# A nanobody against a muconolactone isomerase domain

A phenylalanine on a target helix was the most distinctive residue of this site, an aromatic ring amid leucines, alanines and a proline. The target was a muconolactone isomerase domain-containing protein from Bacteroidota, and the binder was a 126-residue nanobody, numbered here sequentially along its chain. All structures and binding outcomes were computational estimates, and none was measured.

Target sequence: MKRIIVDIVSNLDAIPNLQDLLPLEFAASLALKEKGVLENLFTKEDRMGAVLIFQDLELEQAKDAVSKLPLFDYFEKVEYFEVSKHF

Starting nanobody: QVQLQESGGGLVQAGGSLRLSCAASGNIDSIFIMGWYRQAPGKERELVASIILNLATNYADSVKGRFTISRDNAKNTVYLQMNSLKPEDTAVYYCAAKRLSPEVNTLKNEDDVDYWGQGTQVTVSS

Here is the predicted structure of the unmutated complex.
């Protein structure tokens, strides 16, 4: 089963008005989950970003979805890994 | 299906400190925002502090610099450290929680709160 893992590097402590933006970011992520394309969202314990797991879409579609996230302009680095899920 | 249990209230002299705790239990998987409201005698309930997950905090102007909210994700427990307490801080303090929603994700309006605790009394004597 194909997945796309997205590793997002961002410094949450450097984001102005995080309390206003974070609800929008999570609402957008919930919408992707309800469409069936976002399997998991993780926030990093060191506050330096997030990990997303996409399913049922192509790499270009995953890049498009990430680029539309409310916090996208604050992402310092975004890496994509096409992987196979075995269990 | 979520229960919120406050603790840590009591009587304290002005200038003193208290730490409130609120433990969430039950079907807690989607609790997105937790926070504290307070209601003083003869006044409306007001939002004191809120925290989104353990990531972003917000405070009422009247408590900024004196109160600190924090959240332990593993225990689903929110804390309110209250320093430099004033008689004006005397109130019943209520734990509040909101589930993640595609539409409304705030504690700023009490009508949007999904779950309330029973309240804990804080009394600051002069």
């Amino acid at each position: 089963m194909k997945r796309i893992i997205v590793d997002i590097v961002s410094n949450l402590d450097a984001i102005p008005n995080l309390q206003d933006l974070l609800p929008l970011e999570f609402a957008a992520s919930l919408a992707l989950k309800e469409k069936g394309v976002l399997e998991n969202l993780f926030t990093k314990e060191d506050r330096m970003g997030a990990v997303l797991i996409f399913q049922d879409l192509e790499l270009e579609q995953a890049k498009d979805a990430v680029s539309k996230l409310p916090l996208f302009d604050y992402f310092e680095k975004v890496e994509y890994f096409e992987v196979s899920k075995h269990f | 299906q979520v229960q919120l249990q406050e603790s840590g209230g009591g009587l304290v002299q002005a200038g003193g400190s208290l730490r409130l705790s609120c433990a969430a239990s039950g079907n807690i998987d989607s609790i997105f925002i937790m926070g504290w409201y307070r209601q003083a005698p003869g006044k409306e309930r007001e939002l004191v502090a809120s925290i989104i997950l353990n990531l972003a905090t917000n405070y009422a102007d009247s408590v900024k610099g004196r109160f600190t909210i924090s959240r332990d994700n593993a225990k689903n427990t929110v804390y309110l450290q209250m320093n430099s307490l004033k008689p004006e801080d005397t109130a019943v303090y209520y734990c509040a929680a909101k589930r993640l929603s595609p539409e409304v994700n705030t504690l700023k309006n009490e009508d949007d709160v999904d779950y309330w605790g029973q309240g804990t009394q804080v009394t600051v004597s002069s």

That phenylalanine, target F26, lay against binder F32 from CDR1, L53 from CDR2 and L100 from CDR3. On one side, the rest of CDR2 covered target L18, Q19, L22 and P23 and made backbone hydrogen bonds to R47 in a target loop. On the other, CDR3 reached target L30. Each variant was made from, and compared with, the working design, meaning the best one up to that point. All substitutions were in the binder.

## L53->I and S101->W

Together, L53->I in CDR2 and S101->W in CDR3 were computed to be strongly unfavorable. I53 still lay against target F26, but W101 found no stable contact where serine had grazed target A27 and L30. Binder P102 also lost target L30, although binder L55 picked up F26. The bulky indole may have displaced CDR3, but its effect could not be separated from the altered branching at 53.

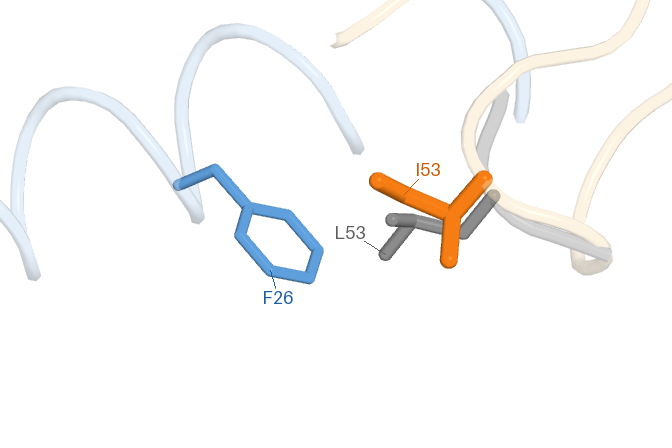
L53->I beside target F26, with the old side chain in gray, the new one in orange and target residues in blue. Each close-up shows one of several predicted models, with close polar atoms joined by dashes; the description keeps to bonds found in a majority of the models.

## L55->Y

L55->Y in CDR2 came out behind in the prediction. Leucine had rested on target L22 and made a backbone hydrogen bond to R47. Tyrosine kept both, added packing against target L12, T43 and R47, and hydrogen-bonded to T43 and the K44 backbone. The extra contacts did not explain the loss, though fitting a rigid ring and shedding water from its hydroxyl may have cost more than they returned.

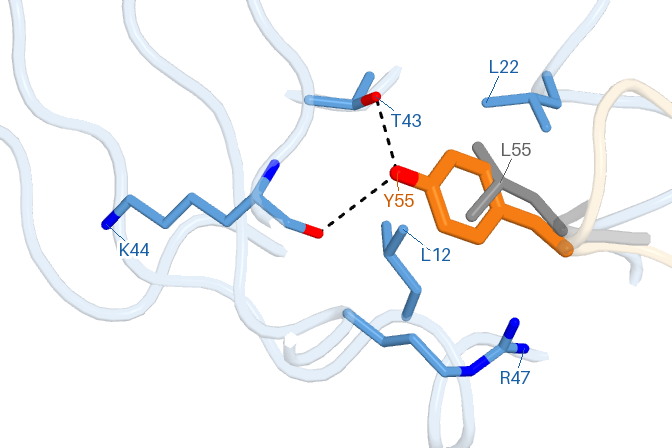
L55->Y with target L12, L22, T43, K44 and R47.

## S101->T

The modelled interface improved with S101->T in CDR3, and this variant became the working design. Threonine only brushed target A27 and L30, as serine had. Its branched side chain might have steadied the loop, but no new contact accounted for the gain.

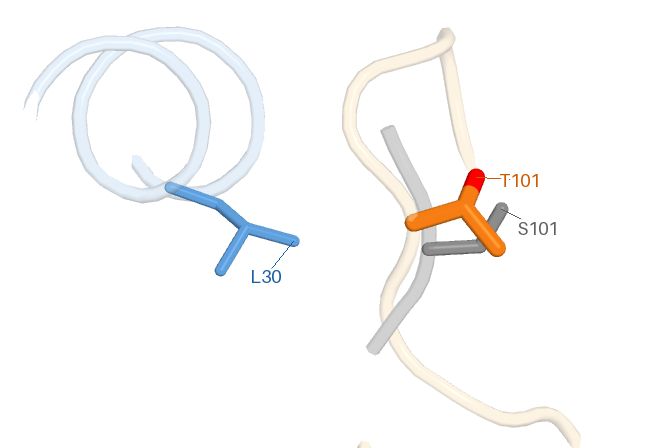
S101->T beside target L30.

## A56->V

A56->V in CDR2 left the prediction essentially unchanged, so alanine stayed. Both side chains sat against target L18 and Q19. There was apparently room for two more methyl groups, but they reached no new partner.

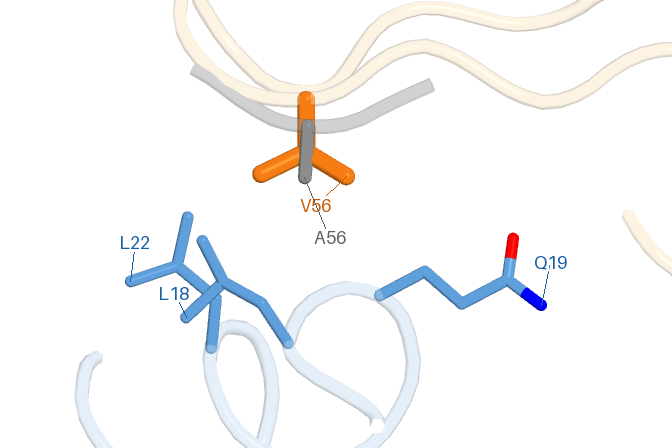
A56->V with target L18, Q19 and L22.

## L53->G and P102->T

The variant combining L53->G with P102->T in CDR3 fell far behind in the prediction. Glycine lost the contact with target F26, and T102 merely skimmed target A27, whereas proline had lain against L30. Binder F32 also came off target P23, while binder L55 gained T43. Stripping a leucine from the edge of F26 was a plausible cause, though this pair alone could not establish it.

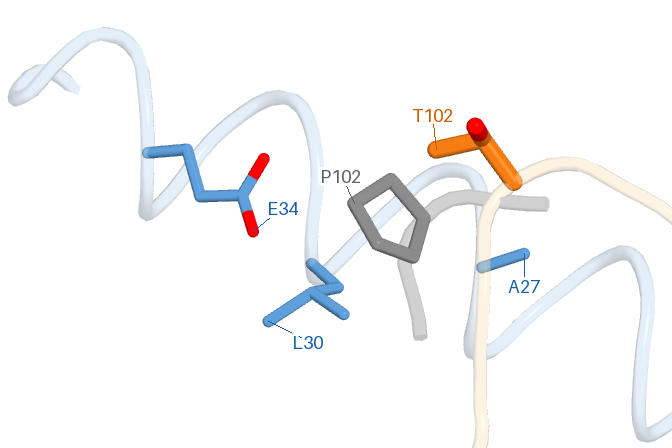
P102->T with target A27, L30 and E34.

## F32->Y and L100->F

With F32->Y in CDR1 and L100->F in CDR3, the modelled interface deteriorated severely. F32 had covered target P23 and F26, and L100 had bridged F26 and L30. The variant could not be placed reliably on the target, so there were no new contacts to read. An added hydroxyl and an added ring may have crowded this nonpolar cluster, and either could have been responsible.

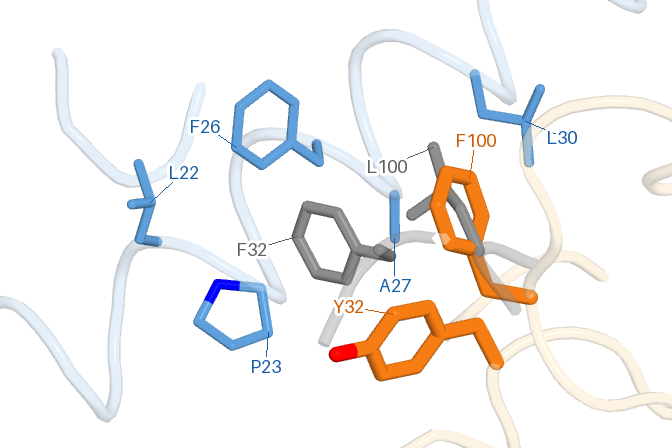
F32->Y and L100->F with target L22, P23, F26, A27 and L30.

## F32->R

F32->R was computed to be highly unfavorable. The ring that had lain against target P23 and F26 was gone, and no dependable binding arrangement emerged. Arginine is flexible and charged, and those two nonpolar neighbors would probably have offered little to replace the water around it.

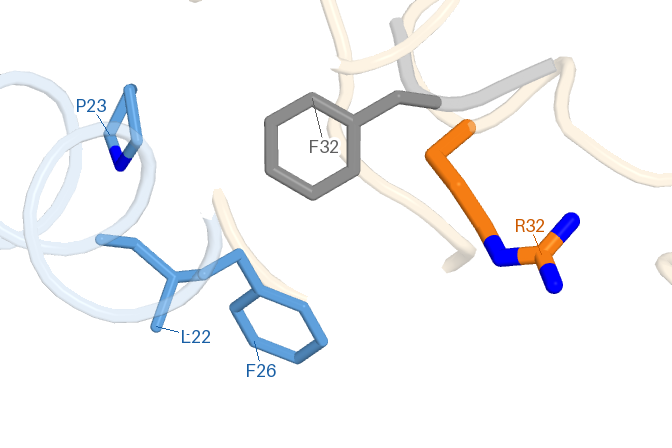
F32->R laid onto the earlier design's pose, with target L22, P23 and F26.

## I52->L and A56->P

Two CDR2 substitutions, I52->L and A56->P, together came out far behind in the prediction. Isoleucine had spanned target Q19, L22 and P23, but leucine held only P23. Proline lost target L18 and hardly reached Q19.

The nanobody shifted, taking F32 off target P23 and F26 and breaking the L55 backbone hydrogen bond to R47. New contacts from binder I31, L55 and P102 to target F26, L18 and A31, respectively, did not compensate. Either the changed branching or proline's backbone constraint could have reshaped the loop.

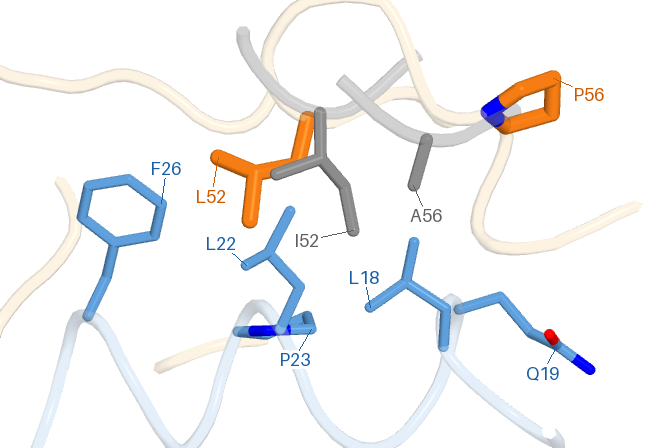
I52->L and A56->P with target L18, Q19, L22, P23 and F26.

## L100->N

The modelled interface deteriorated sharply on making L100->N. Leucine had joined target F26 to L30, and with asparagine the position of the nanobody became uncertain. The two side chains have a similar branched shape, so the likely problem was a polar amide set against a hydrophobic surface.

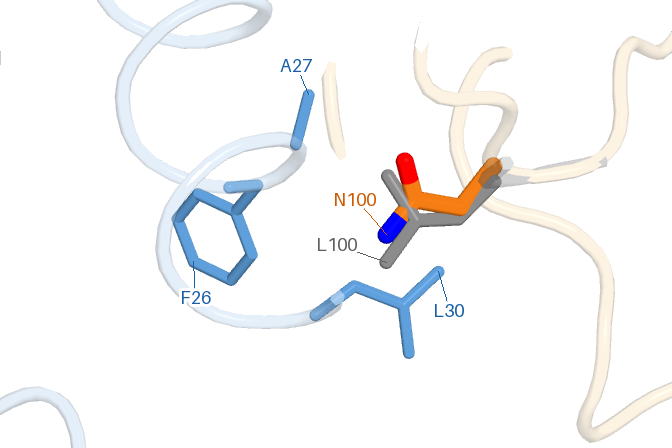
L100->N laid onto the earlier design's pose, with target F26, A27 and L30.

## L53->R and K108->R

Pairing L53->R with K108->R in CDR3 was computed to be very unfavorable. In the working design, L53 had touched target F26 and K108 had formed a salt bridge with target D20. The variant yielded no trustworthy model of the complex. Because arginine preserved the charge at 108, the new charge beside F26 was the likelier cause, but neither substitution was tested alone.

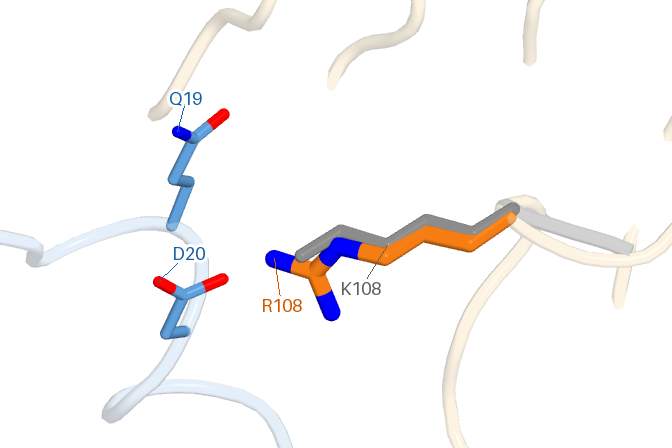
K108->R laid onto the earlier design's pose, with target Q19 and D20.

## T57->R

T57->R in CDR2 came out about level in the prediction and was not kept. Arginine, like threonine, made only glancing contact with target Q19, while binder N105 settled closer against target P23. Position 57 seemed peripheral enough to carry a long, charged side chain without benefiting from it.

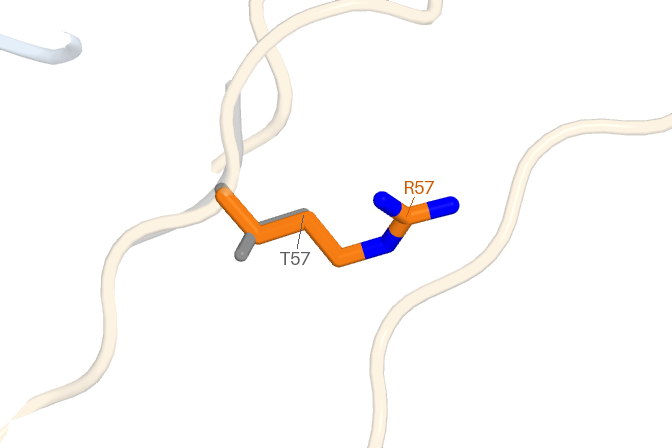
T57->R, with no target residue close enough to be drawn.

## T57->S and N105->A

T57->S with N105->A in CDR3 was computed to be favorable, and both were carried forward. S57 remained at the fringe of target Q19. N105 had by this stage only grazed target P23 and A27, and alanine kept just the light touch on P23. The new packing came from neighboring binder V104, which now met P23. Trimming the asparagine may have let the loop approach more closely, but the gain belonged to the pair.

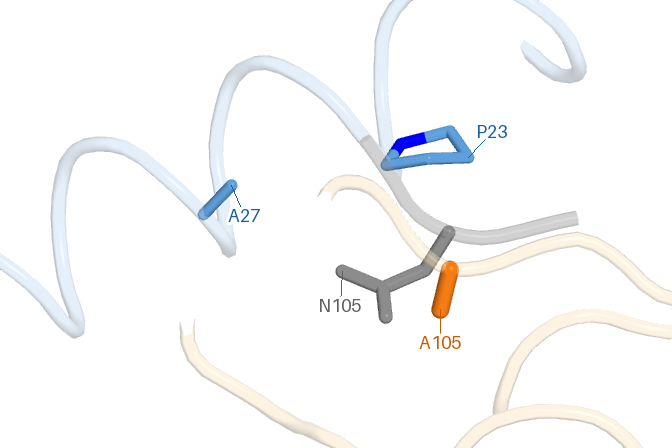
N105->A with target P23 and A27.

## P102->T

Made on its own, P102->T came out ahead in the prediction and joined the working design. Threonine kept proline's contact with target L30 and added A31, perhaps because it freed the backbone while still offering a methyl group to the helix. This pointed to L53->G as the main problem in the earlier pair, although positions 57 and 105 had also changed since then.

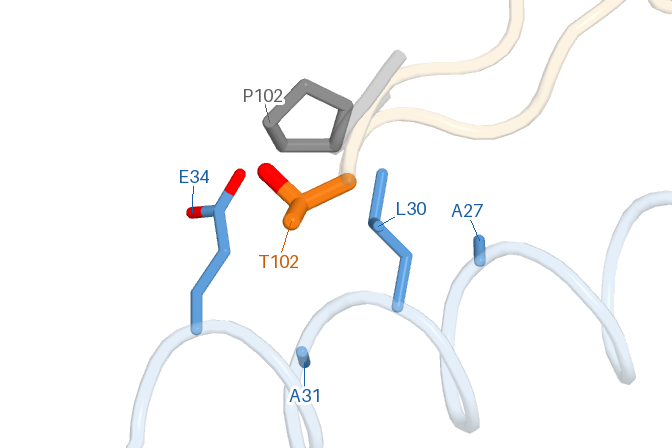
P102->T with target A27, L30, A31 and E34.

## T102->D

The modelled interface deteriorated with T102->D. Aspartate gave up the packing on target L30 and A31 and lay against E34, bringing two negative charges together. Binder L55 also lost the contact with target F26 that it had in the working design. Charge repulsion and lost nonpolar contact probably both contributed.

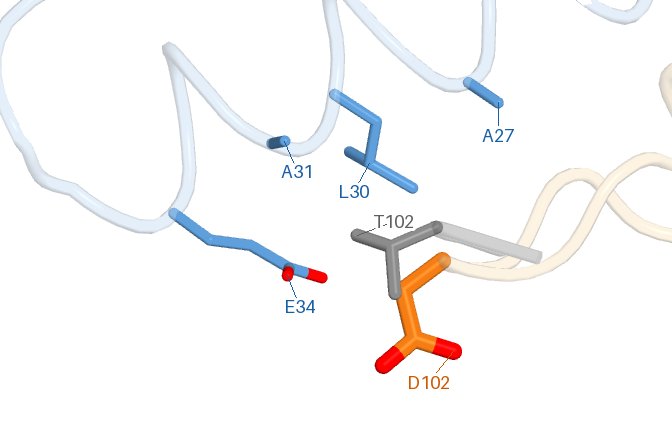
T102->D with target A27, L30, A31 and E34.

## L55->Q

L55->Q put the variant far behind in the prediction. Glutamine kept the backbone hydrogen bond to target R47, but left L22 and F26 for L12 and T43, hydrogen-bonding to the latter. As with tyrosine, a bond to T43 brought no net benefit, and here it apparently came at the expense of hydrophobic packing on the helix.

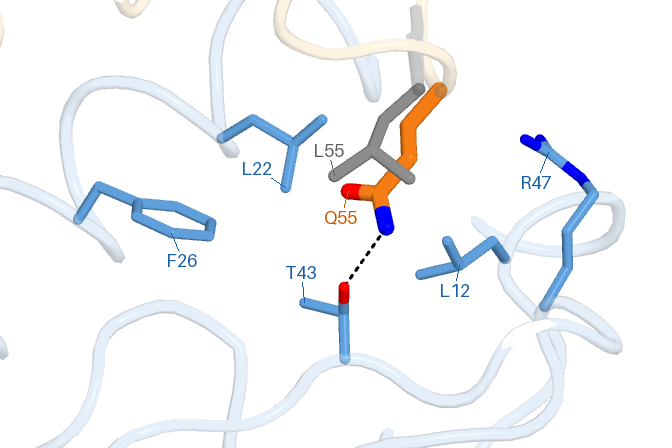
L55->Q with target L12, L22, F26, T43 and R47.

## F32->W

F32->W was computed to be unfavorable by a wide margin. Tryptophan retained target P23 and F26 and added L22, so the contacts alone gave no reason for the drop. With arginine also disfavored, the position seemed to need the size and shape of phenylalanine as well as its nonpolar character.

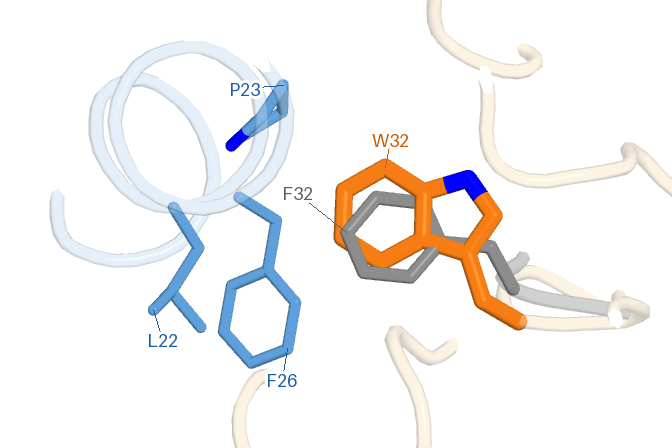
F32->W with target L22, P23 and F26.

## T101->S

Reverting with T101->S made no appreciable difference to the modelled interface, and threonine stayed. Both residues lightly touched target A27 and L30. Threonine's earlier advantage did not reappear, suggesting that it depended on the surrounding residues, which had since changed.

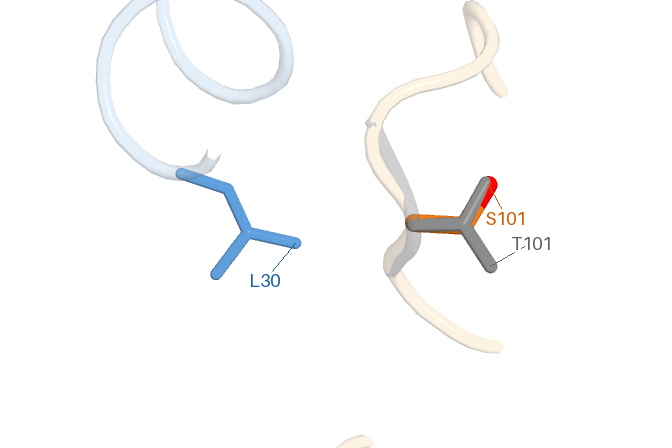
T101->S beside target L30.

## L55->F

With L55->F, the modelled interface deteriorated greatly. Phenylalanine kept target L22 and the backbone hydrogen bond to R47 and added packing on L12, T43 and R47, but it lost F26. Binder N54 also regained a backbone hydrogen bond to R47. All three replacements at 55 had reached toward L12 and T43 without touching F26, which suggested that the more compact leucine fitted the helix better, whatever the polarity of the alternative.

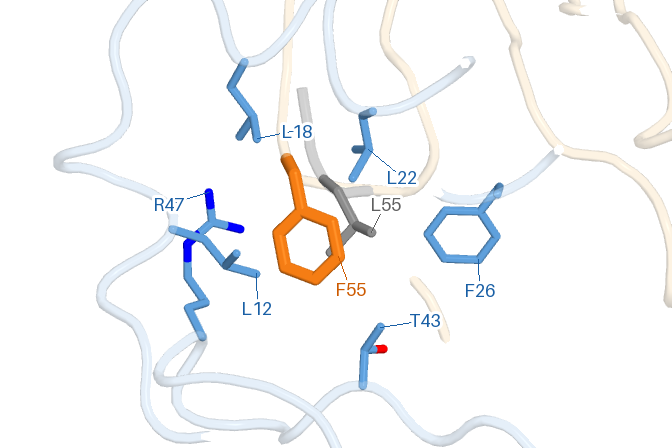
L55->F with target L12, L18, L22, F26, T43 and R47.

## The design with T57->S, S101->T, P102->T and N105->A

The best design carried these four substitutions and came out far ahead of the start in the prediction, with a confidently modelled interface.

Final nanobody: QVQLQESGGGLVQAGGSLRLSCAASGNIDSIFIMGWYRQAPGKERELVASIILNLASNYADSVKGRFTISRDNAKNTVYLQMNSLKPEDTAVYYCAAKRLTTEVATLKNEDDVDYWGQGTQVTVSS

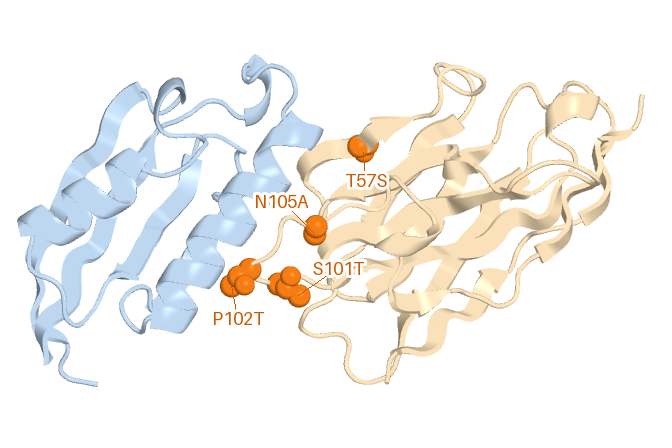
The whole final complex, with the target in pale blue, the binder in pale orange and the side chains that differ from the start as orange spheres.

## What the target asked of a binder

The predictions favored a closely fitted hydrophobic collar around target F26, made of binder F32, L53, L55 and L100. The evidence was most direct at 32, where phenylalanine beat arginine and tryptophan, at 55, where leucine beat both aromatics and glutamine, and at 100, where it beat asparagine. L53 was only ever changed in pairs, all of which fared much worse. Beside this collar, binder I52, A56 and N58 covered the target surface from L18 to P23, and the L55 backbone bonded to target R47.

At the rim, the predictions favored small, uncharged side chains: threonine at 102 against target L30 and A31, serine or threonine at 101, and the S57 and A105 pair, which came with V104 packing on target P23 and, in the final design, L24. They disfavored polar, charged or oversized side chains around F26, an acid near target E34, and extra contacts or hydrogen bonds gained at the expense of the fit against the helix.